Biochemist: What are the two sequences?

Structural biologist: The target is a FeoA domain protein from Eubacteriales: MRSLAQLERDEKCRVERLLLAGDMKRRLMDLGFTKGTTVTCVLCGSGIKAYLVRGAVIALRNEDADKVPVSEIKN

The starting binder is a nanobody: QVQLQESGGGLVQAGSSLRLACAATGSIFNIEIMGWYRQAPGKQRGMVAIIDSDGNTNYADSVKGRFTISRDNAKNTVYLQMNSLKPEDTATYYCHAIKRERGRRGDDQATYWGQGTQVTVSS

Numbering runs sequentially along each chain, without an antibody scheme. Every structure and binding outcome here is computed, not measured.

Biochemist: Where does the nanobody sit?

Structural biologist: Its CDR1, CDR2 and framework cover target strands carrying V42, L43 and V57, while CDR3 reaches the target's charged D23, R27 and R61. Each mutant is compared with the parent, the best design so far.

Biochemist: Does R100→N outperform the parent?

Structural biologist: No, it is predicted to underperform. In CDR3, R100 packs against target R61 despite their like charges, and with asparagine no reliable pose emerges. The long side chain's packing may outweigh the repulsion, so R100 stays.

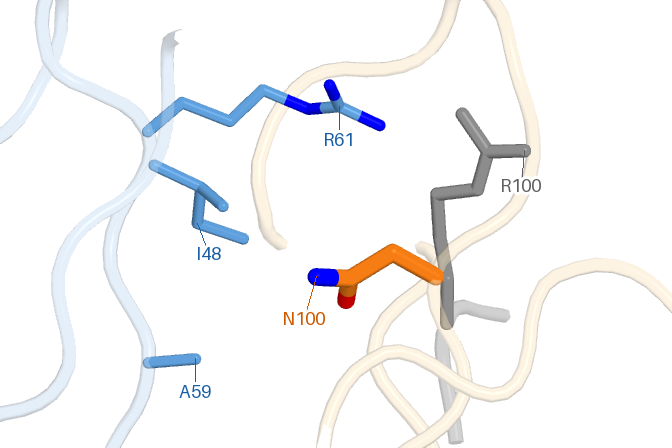
R100→N near target I48, A59 and R61, with the old side chain gray, the new one orange and target residues blue. In every panel, a dashed line is a polar contact in that particular model; a bond that most other predictions lack is treated as absent in the text.

Biochemist: Do E32→R and I33→F disrupt association?

Structural biologist: No, they promote it in the model, and this mutant becomes the parent. In CDR1, I33 touches only target L43, whereas F33 also covers A50 and A59. E32 grazes target I48, and R32 finds no steady partner. A broad ring plausibly suits those small hydrophobic residues, though neither edit is isolated.

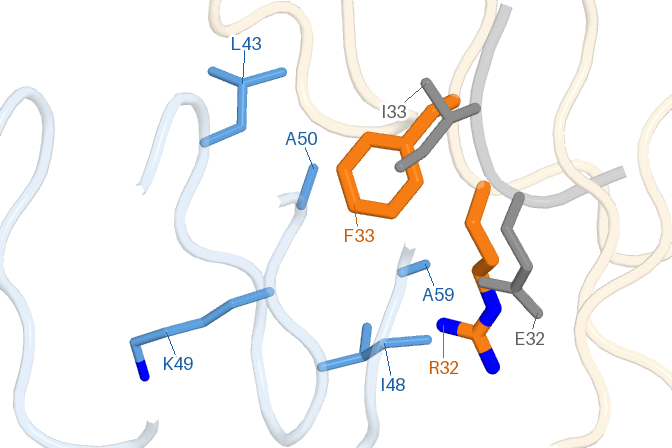
E32→R and I33→F beside target L43, I48, K49, A50 and A59.

Biochemist: What's the verdict on D54→R?

Structural biologist: Neutral: predicted binding is about the same, so the parent stays. Neither side chain at this CDR2 position holds a steady target contact, which may be why the charge reversal matters little.

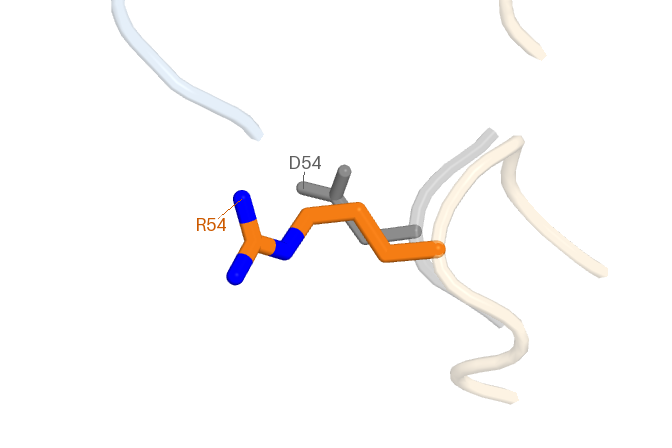
D54→R, with no target residue close enough to draw.

Biochemist: Do R105→Y and D107→N push affinity up or down?

Structural biologist: Neither, the prediction suggests. In CDR3, Y105 packs against target M24, where R105 has no steady contact. N107 keeps the aspartate's contact with M24 but loses its backbone hydrogen bond to target R27. Gain and loss may cancel, and neither edit is kept.

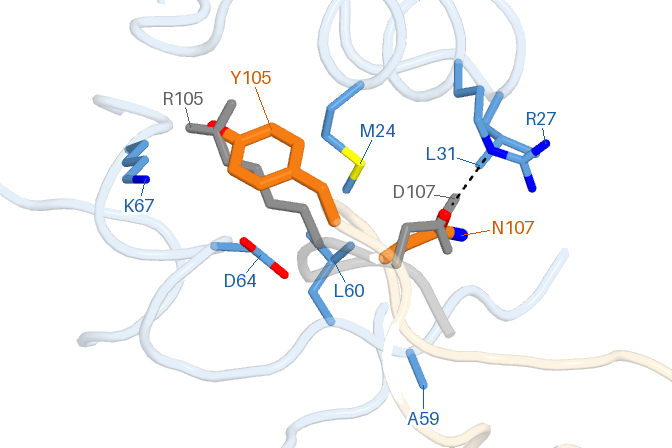
R105→Y and D107→N near target M24, R27 and D64.

Biochemist: Should I expect F33→G to leave binding intact, or change it?

Structural biologist: Expect a large change for the worse. Glycine removes the ring covering target L43, A50 and A59, and the model cannot place the binder with confidence. That side chain looks like a hydrophobic anchor.

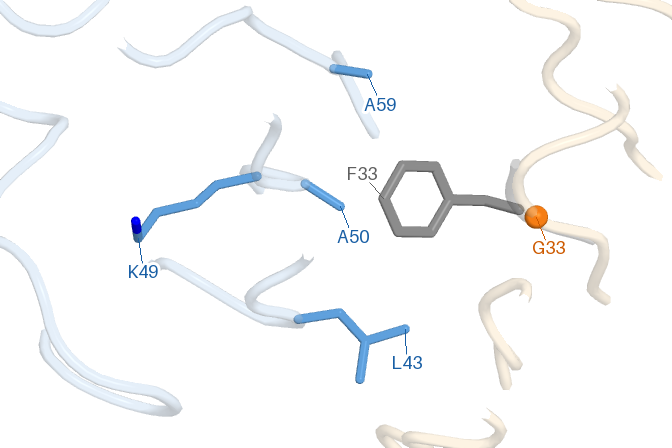
F33→G laid onto the parent's pose, beside target L43, A50 and A59.

Biochemist: Is binding impaired by I98→W?

Structural biologist: Yes, the prediction is weaker. This CDR3 isoleucine rests on target V57, while tryptophan contacts I48 and A59 instead. The binder's I50 also loses V57 and picks up target V42, so the bulky ring may unsettle neighbouring packing.

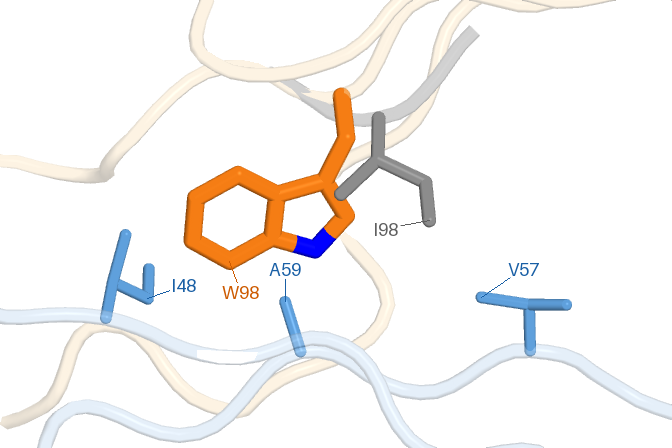
I98→W among target I48, V57 and A59.

Biochemist: Does the mutant with I50→V, D52→R and D108→G beat the parent?

Structural biologist: No, it is predicted to fall far short, with no dependable pose. In the parent's CDR2, I50 packs against target L43 and V57, and D52 against L43; D108 in CDR3 has no steady partner. Shrinking one packing residue and enlarging another could spoil the fit, but the blame can't be divided.

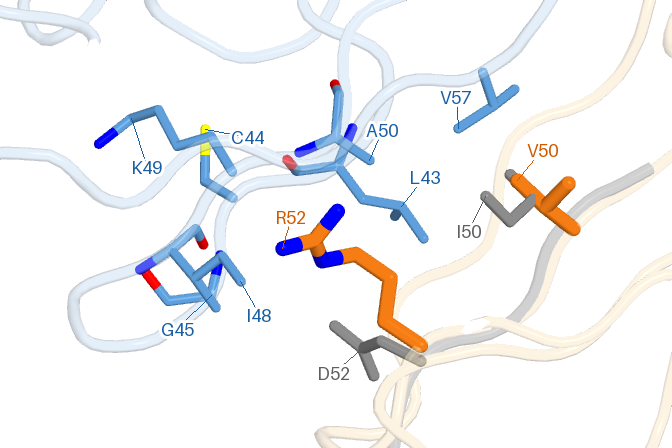
I50→V and D52→R laid onto the parent's pose, near target L43, K49 and V57.

Biochemist: Do I98→M and G106→F disrupt association?

Structural biologist: Yes, it weakens in the model. G106 in CDR3 only brushes target R61, whereas F106 nestles among M24, R27, L28, L31, I58 and L60. But M98 trades target V57 for A59, and the pose shifts. Extensive new packing need not improve the whole interface.

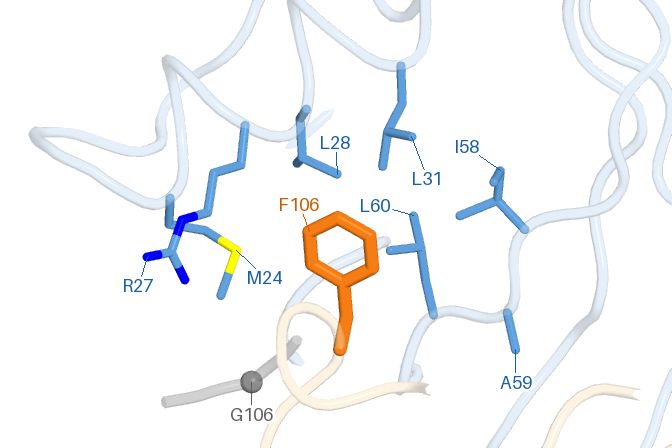
G106→F near target M24, R27, L28 and L31, with the old binder laid onto the new pose.

Biochemist: What's the verdict on N56→D, I98→V and G106→T?

Structural biologist: Unfavourable, with weaker predicted binding and an uncertain pose. In the parent, N56 in CDR2 grazes target L43, and G106 grazes R61. Only I98 packs firmly, against V57, so shortening it is a suspect, though unproven.

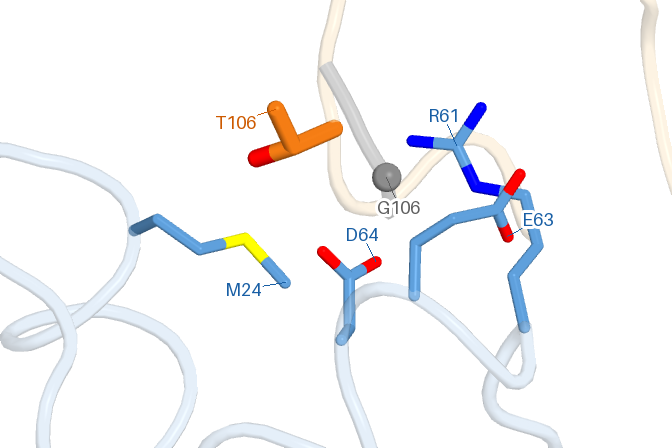
G106→T near target M24, R61, E63 and D64.

Biochemist: Where do I98→M, G106→K and D108→Y push affinity?

Structural biologist: Down, by prediction, and no convincing pose remains to explain why. Positions 106 and 108 have little contact to lose, while I98's fit against target V57 is again at stake. Lysine near target R61 might also be repelled.

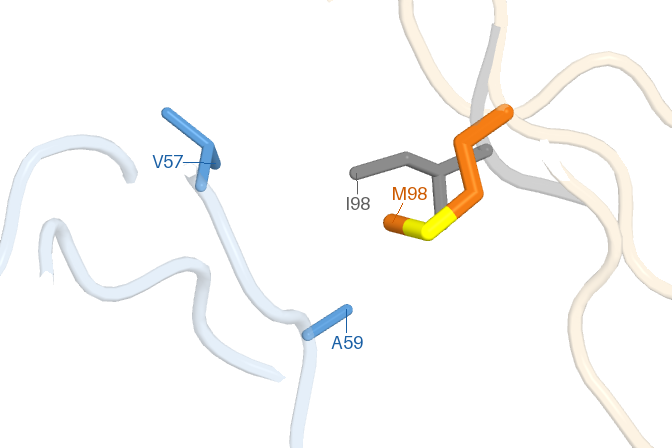
I98→M beside target V57 and A59.

Biochemist: Should I expect I98→F alone to change binding?

Structural biologist: Yes, for the worse: the model loses confidence in the pose. Both aromatic replacements fall short on their own, and methionine and valine do so alongside other edits. I infer that isoleucine's size and branching suit the surface by target V57.

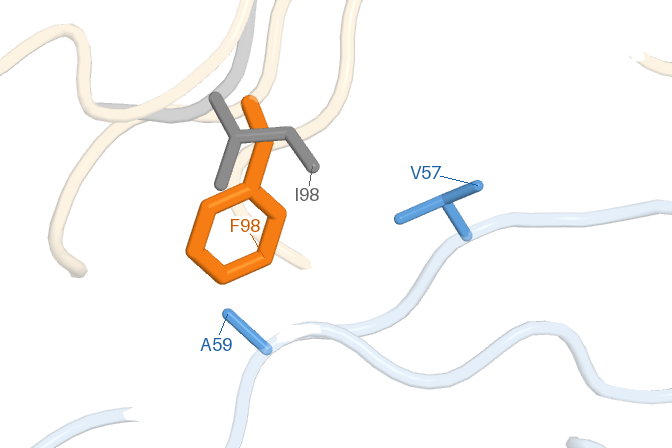
I98→F beside target V57 and A59.

Biochemist: Is binding impaired by R105→Y, G106→A and D108→N?

Structural biologist: No, it's predicted to be preserved, and the parent stands. Y105 skims target M24 and R61, A106 skims M24 and D64, and N108 has no steady partner. These CDR3 positions seem to swap one marginal arrangement for another.

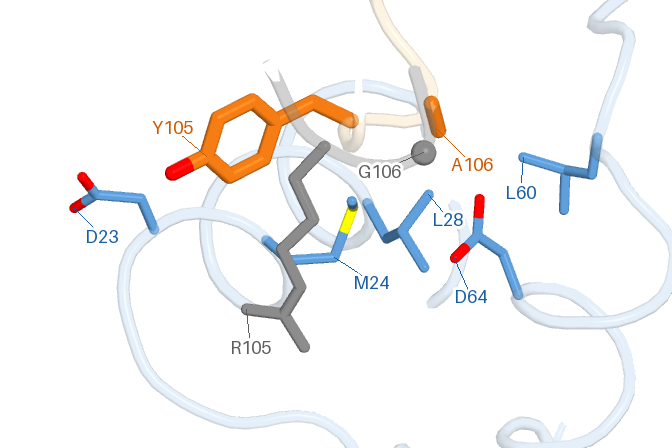
R105→Y and G106→A near target D23, M24 and D64, with the old binder laid onto the new pose.

Biochemist: Does Q109→I outperform the parent?

Structural biologist: Yes, by a wide predicted margin, making it the new parent. In CDR3, Q109 packs against target I58 and A59 and hydrogen-bonds to A59's backbone; I109 instead makes a backbone hydrogen bond to R27. The binder's R32 gains a hydrogen bond to the backbone of target S46, and I98 moves from V57 to A59. The loops may settle better, but these contacts don't fully explain so large a gain.

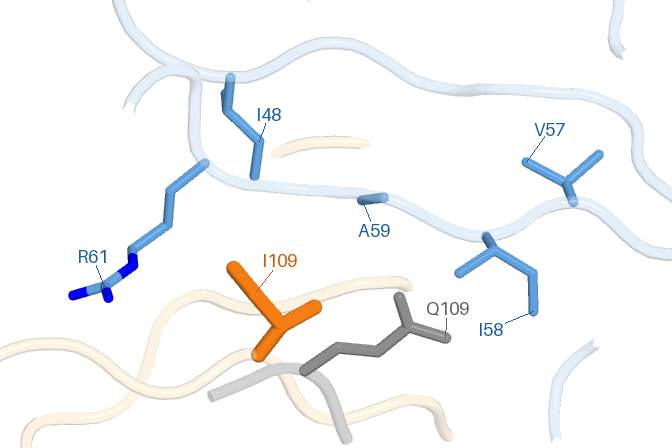
Q109→I near target I48, I58, A59 and R61.

Biochemist: Do R105→P and D107→G disrupt association?

Structural biologist: No, modelled association is essentially unaffected, and neither is kept. Proline removes a positive charge near target R27 and just grazes R61. Position 107 goes from brushing R61 to brushing M24 and R27. Little seems gained or lost.

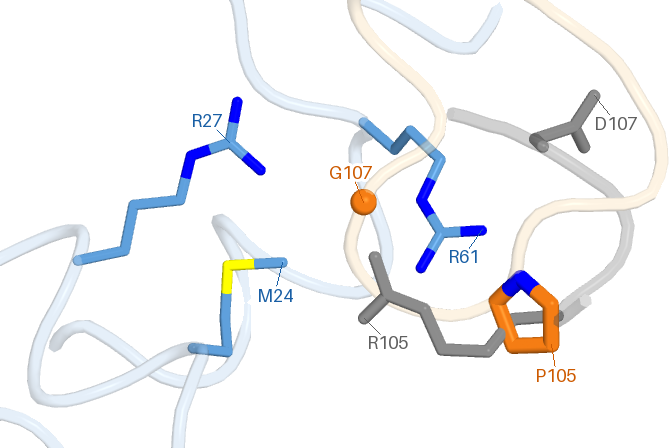
R105→P and D107→G near target M24, R27 and R61, with the old binder laid onto the new pose.

Biochemist: What's the verdict on T57→D, N58→R and R105→H?

Structural biologist: Unfavourable, with far weaker predicted binding. In CDR2, D57 keeps threonine's backbone hydrogen bond to target R9. N58 hydrogen-bonds to target D10 and the backbone of V42; R58 replaces both bonds with a D10 salt bridge and packing on V42 and L43. The binder's D52 loses L43, and H105 only grazes target D23. Since position 105 tolerates other changes, I suspect the CDR2 edits, particularly the loss of asparagine's two bonds.

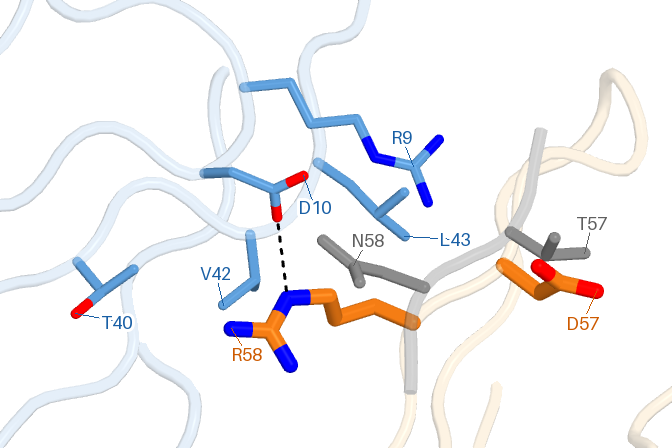
T57→D and N58→R near target R9, D10, V42 and L43.

Biochemist: Do D54→R, G106→Y and D107→G push affinity up or down?

Structural biologist: Up, in the model, and all three are kept. Y106 packs against target D23, M24 and R27, where glycine has no steady contact. G107 makes a backbone hydrogen bond to R61, which aspartate merely brushes, and R54 just reaches target S46. Tyrosine's ring and hydroxyl plausibly suit this partly greasy, partly charged helix, but no mutant isolates it.

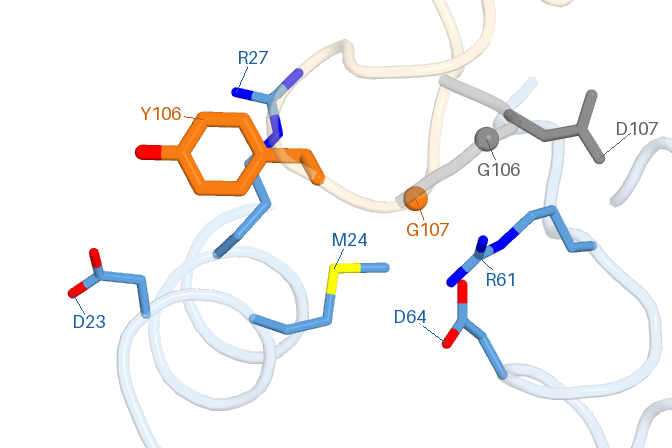
G106→Y and D107→G near target D23, M24, R27 and R61, with the old binder laid onto the new pose.

Biochemist: Which design is best overall?

Structural biologist: That one, carrying E32→R, I33→F, D54→R, G106→Y, D107→G and Q109→I. It has a confident modelled interface and is predicted to bind far better than the start: QVQLQESGGGLVQAGSSLRLACAATGSIFNIRFMGWYRQAPGKQRGMVAIIDSRGNTNYADSVKGRFTISRDNAKNTVYLQMNSLKPEDTATYYCHAIKRERGRRYGDIATYWGQGTQVTVSS

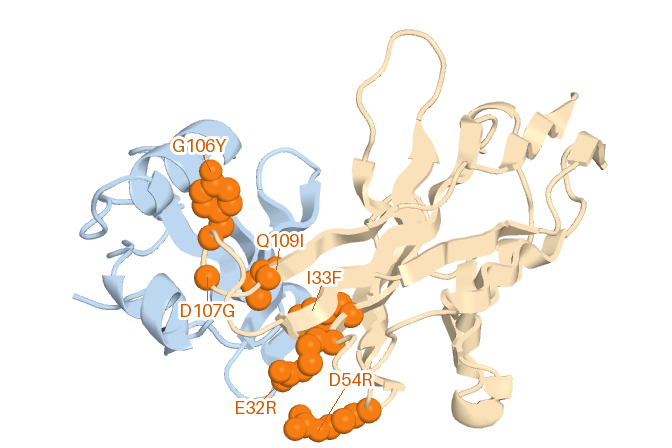
The final complex, with the target pale blue, the binder pale orange and side chains that differ from the start as orange spheres.

Biochemist: So what does this target want?

Structural biologist: The predictions favor hydrophobic cover over its strands: an aromatic at binder position 33 across target L43, A50 and A59, with isoleucines at 50, 98 and 109, the last ending up against target I48. Framework Y37 and M47 add packing and hydrogen bonds around target V57 and G55.

At the edges, they favor N58 bonding to target D10 and V42, the long R100 against target R61, and Y106 with G107 beside the M24 helix. The binder's R105 and D108 finish in salt bridges with target D23 and R61, although 105 and 108 tolerate some substitution in earlier parents, as does 54.

Avoid stripping the side chain from 33, putting aromatics at 98 or swapping R100 for asparagine, and be wary of arginine at 52 or 58, each seen only in a combination predicted to bind far worse.